# Reading a minibinder's interface with the exodeoxyribonuclease 7 small subunit

The target was the exodeoxyribonuclease 7 small subunit from Bacteroidota.

Target sequence: MTLKISYEEAFNELQSIVEEIENGEISVDALSEKVKRAAMLIKICKTKLSTTEEDVNKILKELENYTPDAEPAEE

Starting binder sequence: SMTVKEQFKESLKAMRDYGGNENVDLLADGLAKASHIVENTDDEDSPLYQAFARNGTAAIRLYNKLVKKEQ

Modelled complex:
């Protein structure tokens, strides 16, 4: 389904839009729409990266509380 | 020469001072998170650091083009 965007797909599209705008191949009417799309892609990327950061931090925090009931003790 | 940390902080201030533009507000929001990560992470080789830094750089490049066009 094309409705679902991965982080890498979102960032690749973002890069393409930034390069298009920097090369000046955009009409005045299209610029606003392209910038709006790129800003939304930045938000999508931020959200996906923040979710990953939160998941990793949660796992690390739970490992700090782990006690090895069935494994050899740590030194 | 300016560090990534300094560049992000200065650009964020510029975006927040710009005012009156919803797209600039979205760019500032994305850059703010990236700036926080860059400021608080010492391992520049980490994938999360690099991903947030690239996201912030894209926000800055877009903002610079917006300001140039409106001038």
């Amino acid at each position: 389904m094309t409705l679902k965007i991965s982080y890498e797909e979102a960032f690749n599209e973002l890069q393409s839009i930034v390069e298009e705008i920097e090369n000046g191949e955009i009409s005045v009417d299209a610029l606003s729409e392209k910038v709006k799309r790129a800003a939304m892609l930045i938000k999508i990327c931020k959200t996906k990266l923040s979710t990953t950061e939160e998941d990793v931090n949660k796992i690390l925090k739970e490992l700090e509380n782990y006690t090895p009931d069935a494994e050899p003790a740590e030194e | 020469s300016m560090t990534v940390k300094e560049q992000f902080k200065e650009s964020l201030k510029a975006m927040r001072d710009y005012g009156g533009n919803e797209n600039v507000d979205l760019l500032a929001d994305g850059l703010a998170k990236a700036s926080h990560i860059v400021e608080n992470t010492d391992d520049e080789d980490s994938p999360l650091y690099q991903a947030f830094a690239r996201n912030g750089t894209a926000a800055i490049r877009l903002y610079n083009k917006l300001v140039k066009k409106e001038q």

Every structure and binding outcome here was predicted by computation, and none was measured.

## Helices 2 and 3 against the target's helices

The first trial made L26I in binder helix 2, where the leucine rested against target A39. Predicted affinity increased greatly. The isoleucine still touched A39, while binder N55 lost its packing against target I42. These contacts did not explain the gain, though a side chain that branches nearer the backbone may have fitted better. This variant became the parent, the best design so far and the basis for the next comparison.

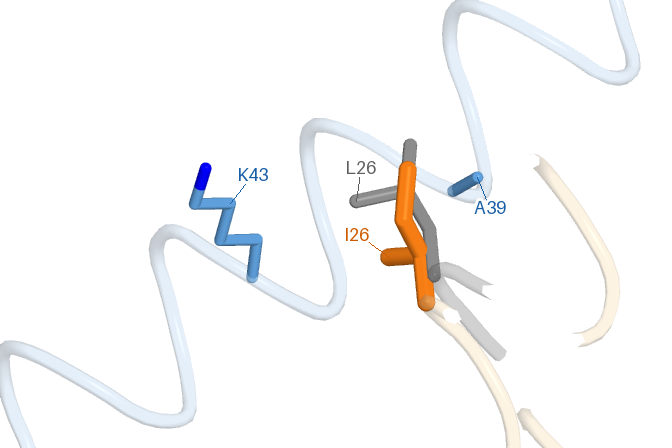
L26I beside target A39 and K43, with the old side chain in gray, the new one in orange and target residues in blue. Here and below, any dashes link polar atoms that lie close in one sampled model; a bond that most other predictions lack is treated as absent in the text.

The second trial combined K33E in helix 2 with F52A in helix 3. The lysine had lain against target K46 and formed a salt bridge with target E53, and the phenylalanine had touched target L49. The pair was expected to hurt badly and was dropped. No reliable bound arrangement emerged. Either the charge reversal or the loss of the ring could have been responsible.

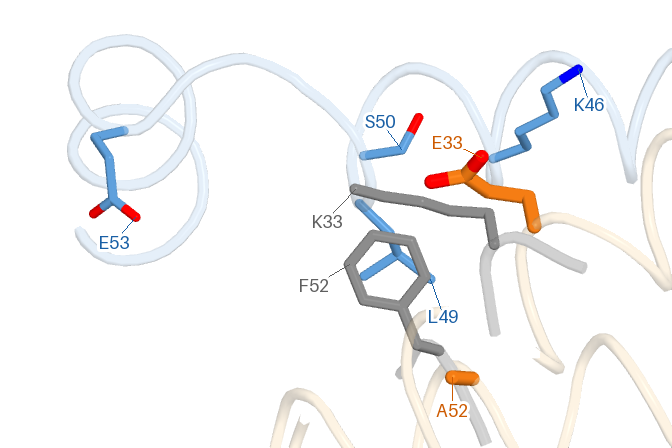
K33E and F52A with target K46, L49, S50 and E53.

Trial 3 replaced the same lysine, the partner of target K46 and E53, through K33Y. Predicted affinity fell sharply, so the lysine stayed. The binder could not be placed with confidence, plausibly because a neutral aromatic ring cannot supply a salt bridge.

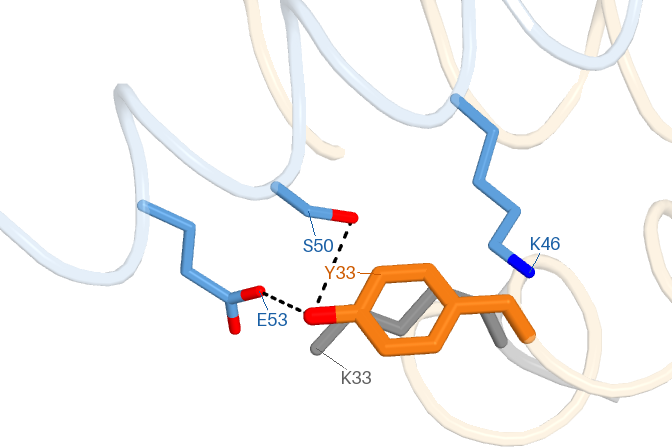
K33Y with target K46, S50 and E53.

In trial 4, R54T shortened a helix 3 side chain that lay against target F11. The mutation was expected to reduce affinity greatly and was set aside. The modelled complex was too uncertain to show the threonine's contacts or explain why it fared poorly in this parent.

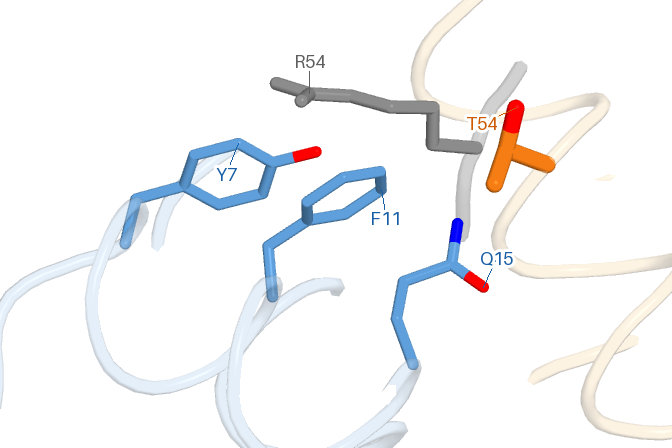
R54T near target Y7, F11 and Q15.

Trial 5 made N23I, replacing a polar helix 2 residue that touched target V35. Predicted affinity dropped steeply, and the parent was retained. No dependable binding geometry was found, leaving the cause unclear. A hydrophobic neighbor was evidently not enough to make isoleucine suitable.

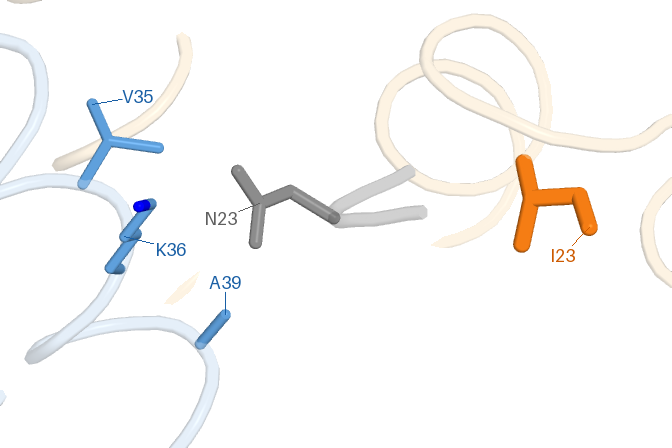
N23I, with the variant laid onto the earlier design's pose, beside target V35, K36 and A39.

Trial 6 used I26E to put a charge where the isoleucine met target A39. This was expected to hurt severely, so isoleucine remained. The glutamate only grazed A39, and binder K69 gained a hydrogen bond to the backbone of the target's own I26. A carboxylate is costly to remove from water, and alanine's methyl group probably offered little in return.

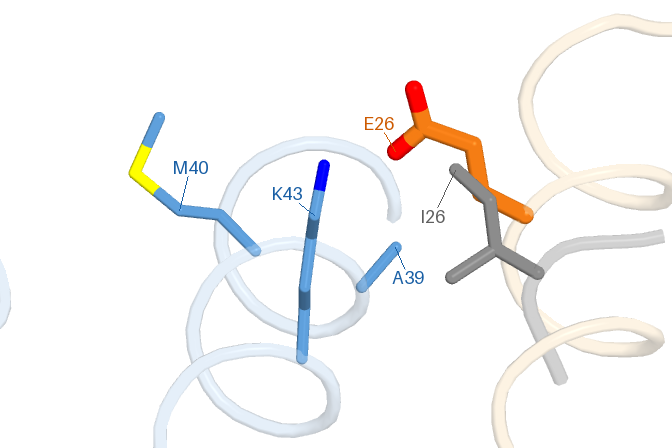
I26E beside target A39, M40 and K43.

Trial 7, A51V, enlarged a helix 3 alanine that had touched target L49 in the starting design. A large decrease in predicted affinity ruled it out. The valine's contacts could not be assigned reliably. Its extra bulk may have crowded the interface, and valine also favors helices less than alanine does.

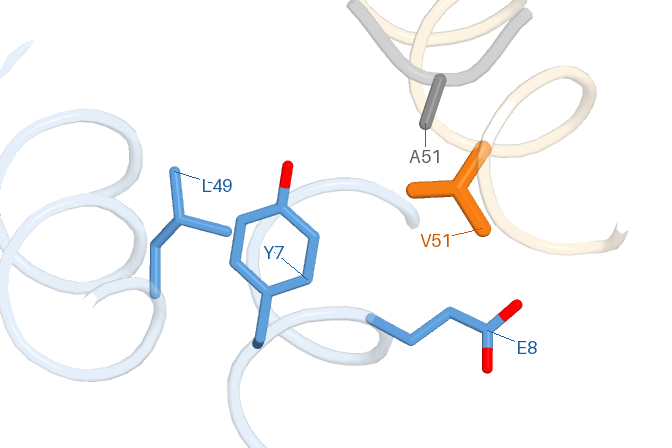
A51V among target Y7, E8 and L49.

## The two ends of helix 3

Trial 8 made K65I near the binder's C terminus, where the lysine leaned on target I21 and E22. The mutation was expected to enhance affinity and joined L26I in the parent. The isoleucine kept the I21 contact, suggesting that a hydrocarbon side chain served well there without a charge. Elsewhere, binder N23 and L48 lost contact with target V35 and T52, respectively, and binder D29 lost its salt bridge to target K46.

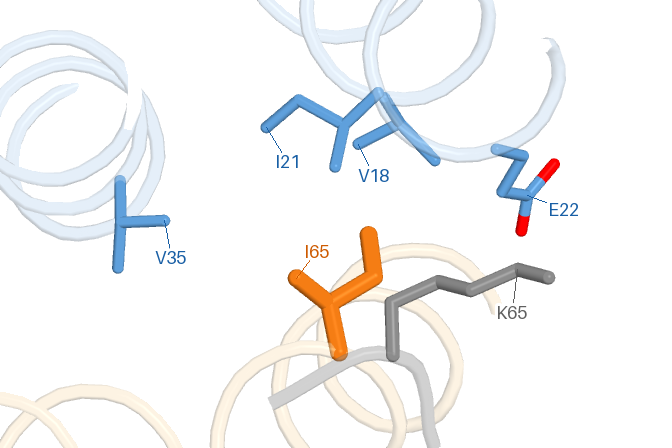
K65I with target V18, I21, E22 and V35.

At the other end of the helix, trial 9 applied L48I to a leucine touching target E53. Predicted affinity decreased, and leucine was kept. The isoleucine still met E53, binder I37 now touched it too, and binder D29 regained its salt bridge to target K46. The added contacts did not account for the decline.

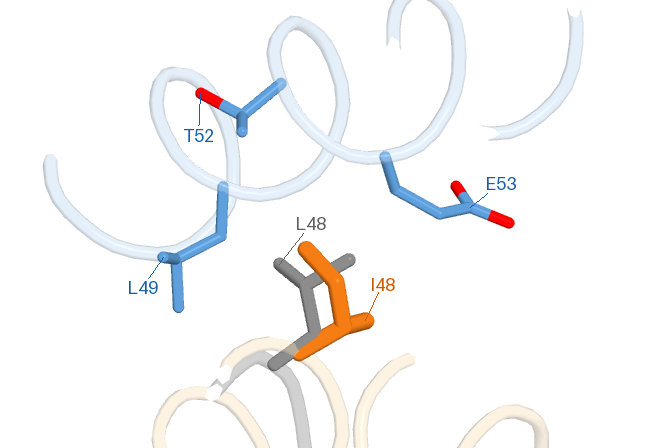
L48I beside target L49, T52 and E53.

## Helix 2 around positions 33 and 35

Trial 10 made S35L at a serine with no consistent target contact. Predicted affinity was essentially unchanged, and the mutation was not carried forward. The leucine found no lasting partner either, which probably explained the lack of effect.

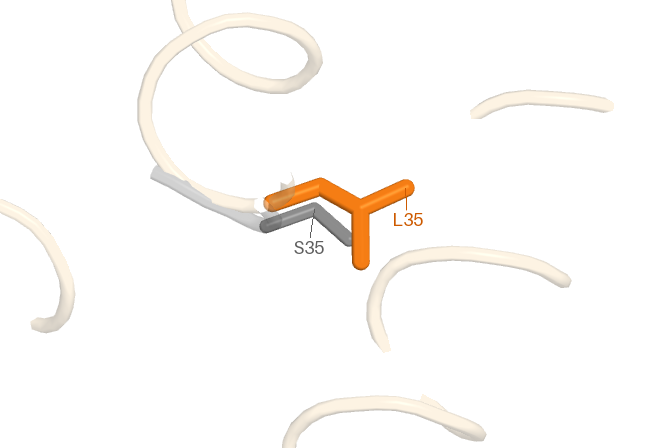
S35L, with no target residue close enough to be drawn.

Trial 11, K33R, preserved the positive charge of the lysine that contacted target K46 and E53. It was expected to reduce affinity and was not adopted. Arginine kept both the packing and the salt bridge. Binder D29 regained its bridge to target K46, while binder L62 lost contact with target I42. Charge alone seemed insufficient, and the broader guanidinium group may have altered the fit.

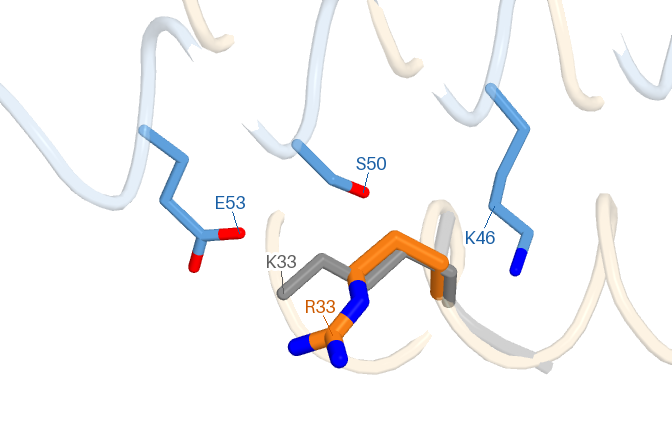
K33R with target K46, S50 and E53.

Trial 12 tested K33E alone, reversing the charge that lay beside target K46 and paired with E53. Predicted affinity decreased greatly, leaving the parent in place. The glutamate still touched K46 and formed a hydrogen bond to target S50, but the salt bridge was gone, and repulsion from E53 was likely. K33E might therefore have sufficed for the loss in trial 2, although the parent had since changed.

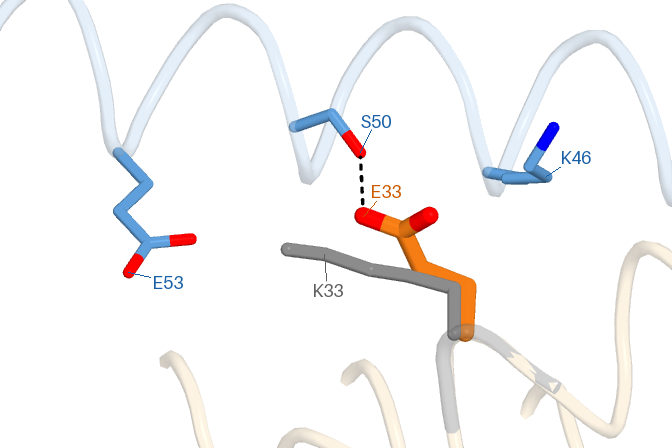
K33E with target K46, S50 and E53.

## Helix 3 and its neighbors on helix 2

Trial 13 paired F52A with K69I, both in helix 3. The phenylalanine had touched target L49, and the lysine target L31. Together the mutations were expected to help, and both entered the parent. Binder A52 only brushed L49, while I69 kept the L31 contact. Binder I37 now met target L49 and E53, and binder H36 formed a hydrogen bond to E53. Binder R54 lost a hydrogen bond to target Y7, and binder L62 its contact with target I42. Removing the ring may have let helix 2 approach, and isoleucine may have suited the nonpolar L31, but neither mutation was tested alone.

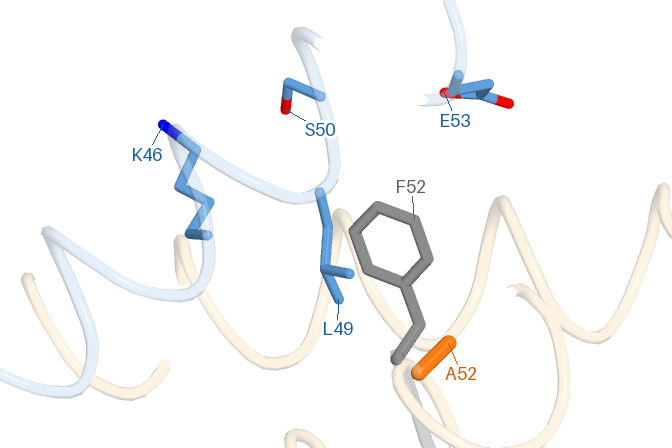
F52A with target K46, L49, S50 and E53.

Trial 14 introduced A52Y and A59R at helix 3 alanines that made only glancing contact with target L49 and I42, respectively. The pair was expected to reduce affinity greatly and was discarded. The binder sat differently, with Y52 against target E53 and N57 and hydrogen-bonded to the latter. Binder R59 touched target L49 and formed a salt bridge with E53. One or both large side chains probably did not fit the earlier arrangement.

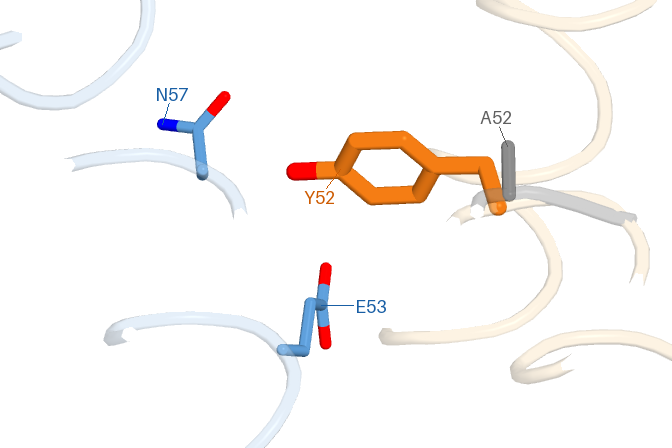
A52Y, with the old binder laid onto the new pose, beside target E53 and N57.

Trial 15 trimmed two hydrophobic residues through I37V in helix 2 and L62V in helix 3. The isoleucine had touched target L49 and E53, and the leucine target A38. Predicted affinity held about level, so the parent stood. Binder V37 kept L49, and V62 kept A38. Among other shifts, binder N55 gained a hydrogen bond to the backbone of target C45, while the backbone of binder A51 lost one to target Y7. Gains and losses may have balanced.

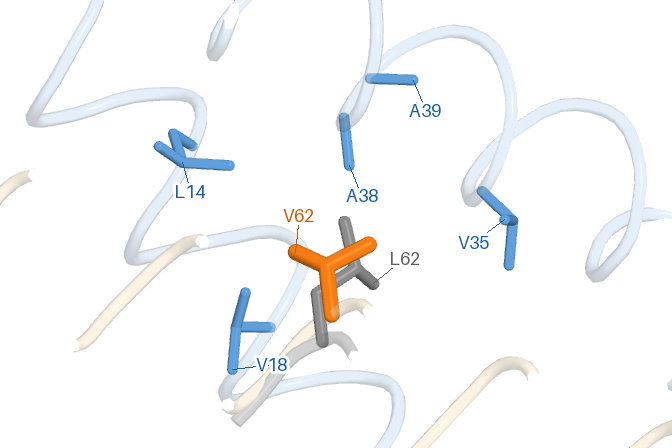
L62V among target L14, V18, V35, A38 and A39.

Trial 16 combined L27A in helix 2 with R54T in helix 3. The leucine had rested on target I42, while the arginine had touched target F11 and formed a salt bridge with target E8. Predicted affinity increased, and both mutations were kept. Binder A27 scarcely reached I42, but binder I26 now packed there, and T54 retained the F11 contact. Binder K33 gained contact with target S50, whereas binder N23, N55 and L66 lost packing against target A39, Y7 and V35, respectively. Since R54T alone had been expected to hurt badly in trial 4, its effect apparently depended on L27A, the intervening mutations or both.

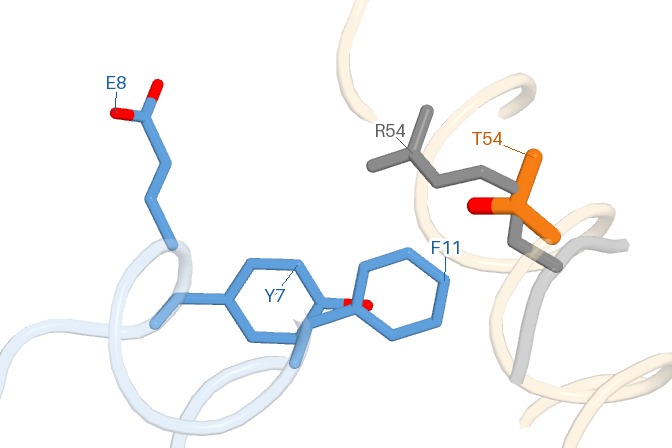
R54T beside target Y7, E8 and F11.

## The interface as a whole

The best design came from trial 16 and carried L26I, L27A, F52A, R54T, K65I and K69I. Its predicted affinity was far above that of the start, and its interface was modelled with confidence.

Final binder sequence: SMTVKEQFKESLKAMRDYGGNENVDIAADGLAKASHIVENTDDEDSPLYQAAATNGTAAIRLYNILVKIEQ

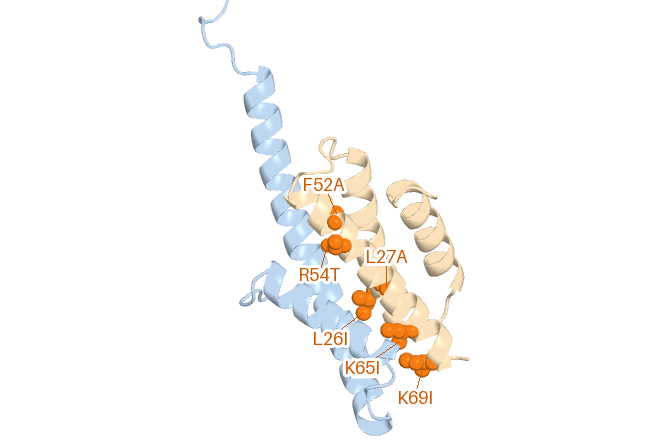
The final complex, with the target in pale blue, the binder in pale orange and side chains that differ from the start as orange spheres.

The predictions favored a largely nonpolar face on two helices, supported by specific polar contacts. On binder helix 2, that meant isoleucine at 26 against target A39, I42 and K43, lysine at 33 paired with target E53, and an aliphatic residue at 37 against target L49. Binder H36 added a hydrogen bond to E53.

On helix 3, they favored alanine at 51 beside target Y7, leucine over isoleucine at 48, and isoleucine at 65 against target V18, I21 and E22. Binder A58, L62 and I69 met target L14, A38 and L31, respectively. Binder N55 formed a hydrogen bond to target Y7 and binder R61 a salt bridge with target E22, though neither was varied. The smaller residues at 27, 52 and 54, like isoleucine at 69, were favored only as parts of paired mutations.

The predictions disfavored a negative charge at binder position 26, every tested replacement of K33, isoleucine at 23, valine at 51, and bulky residues at 52 and 59 together.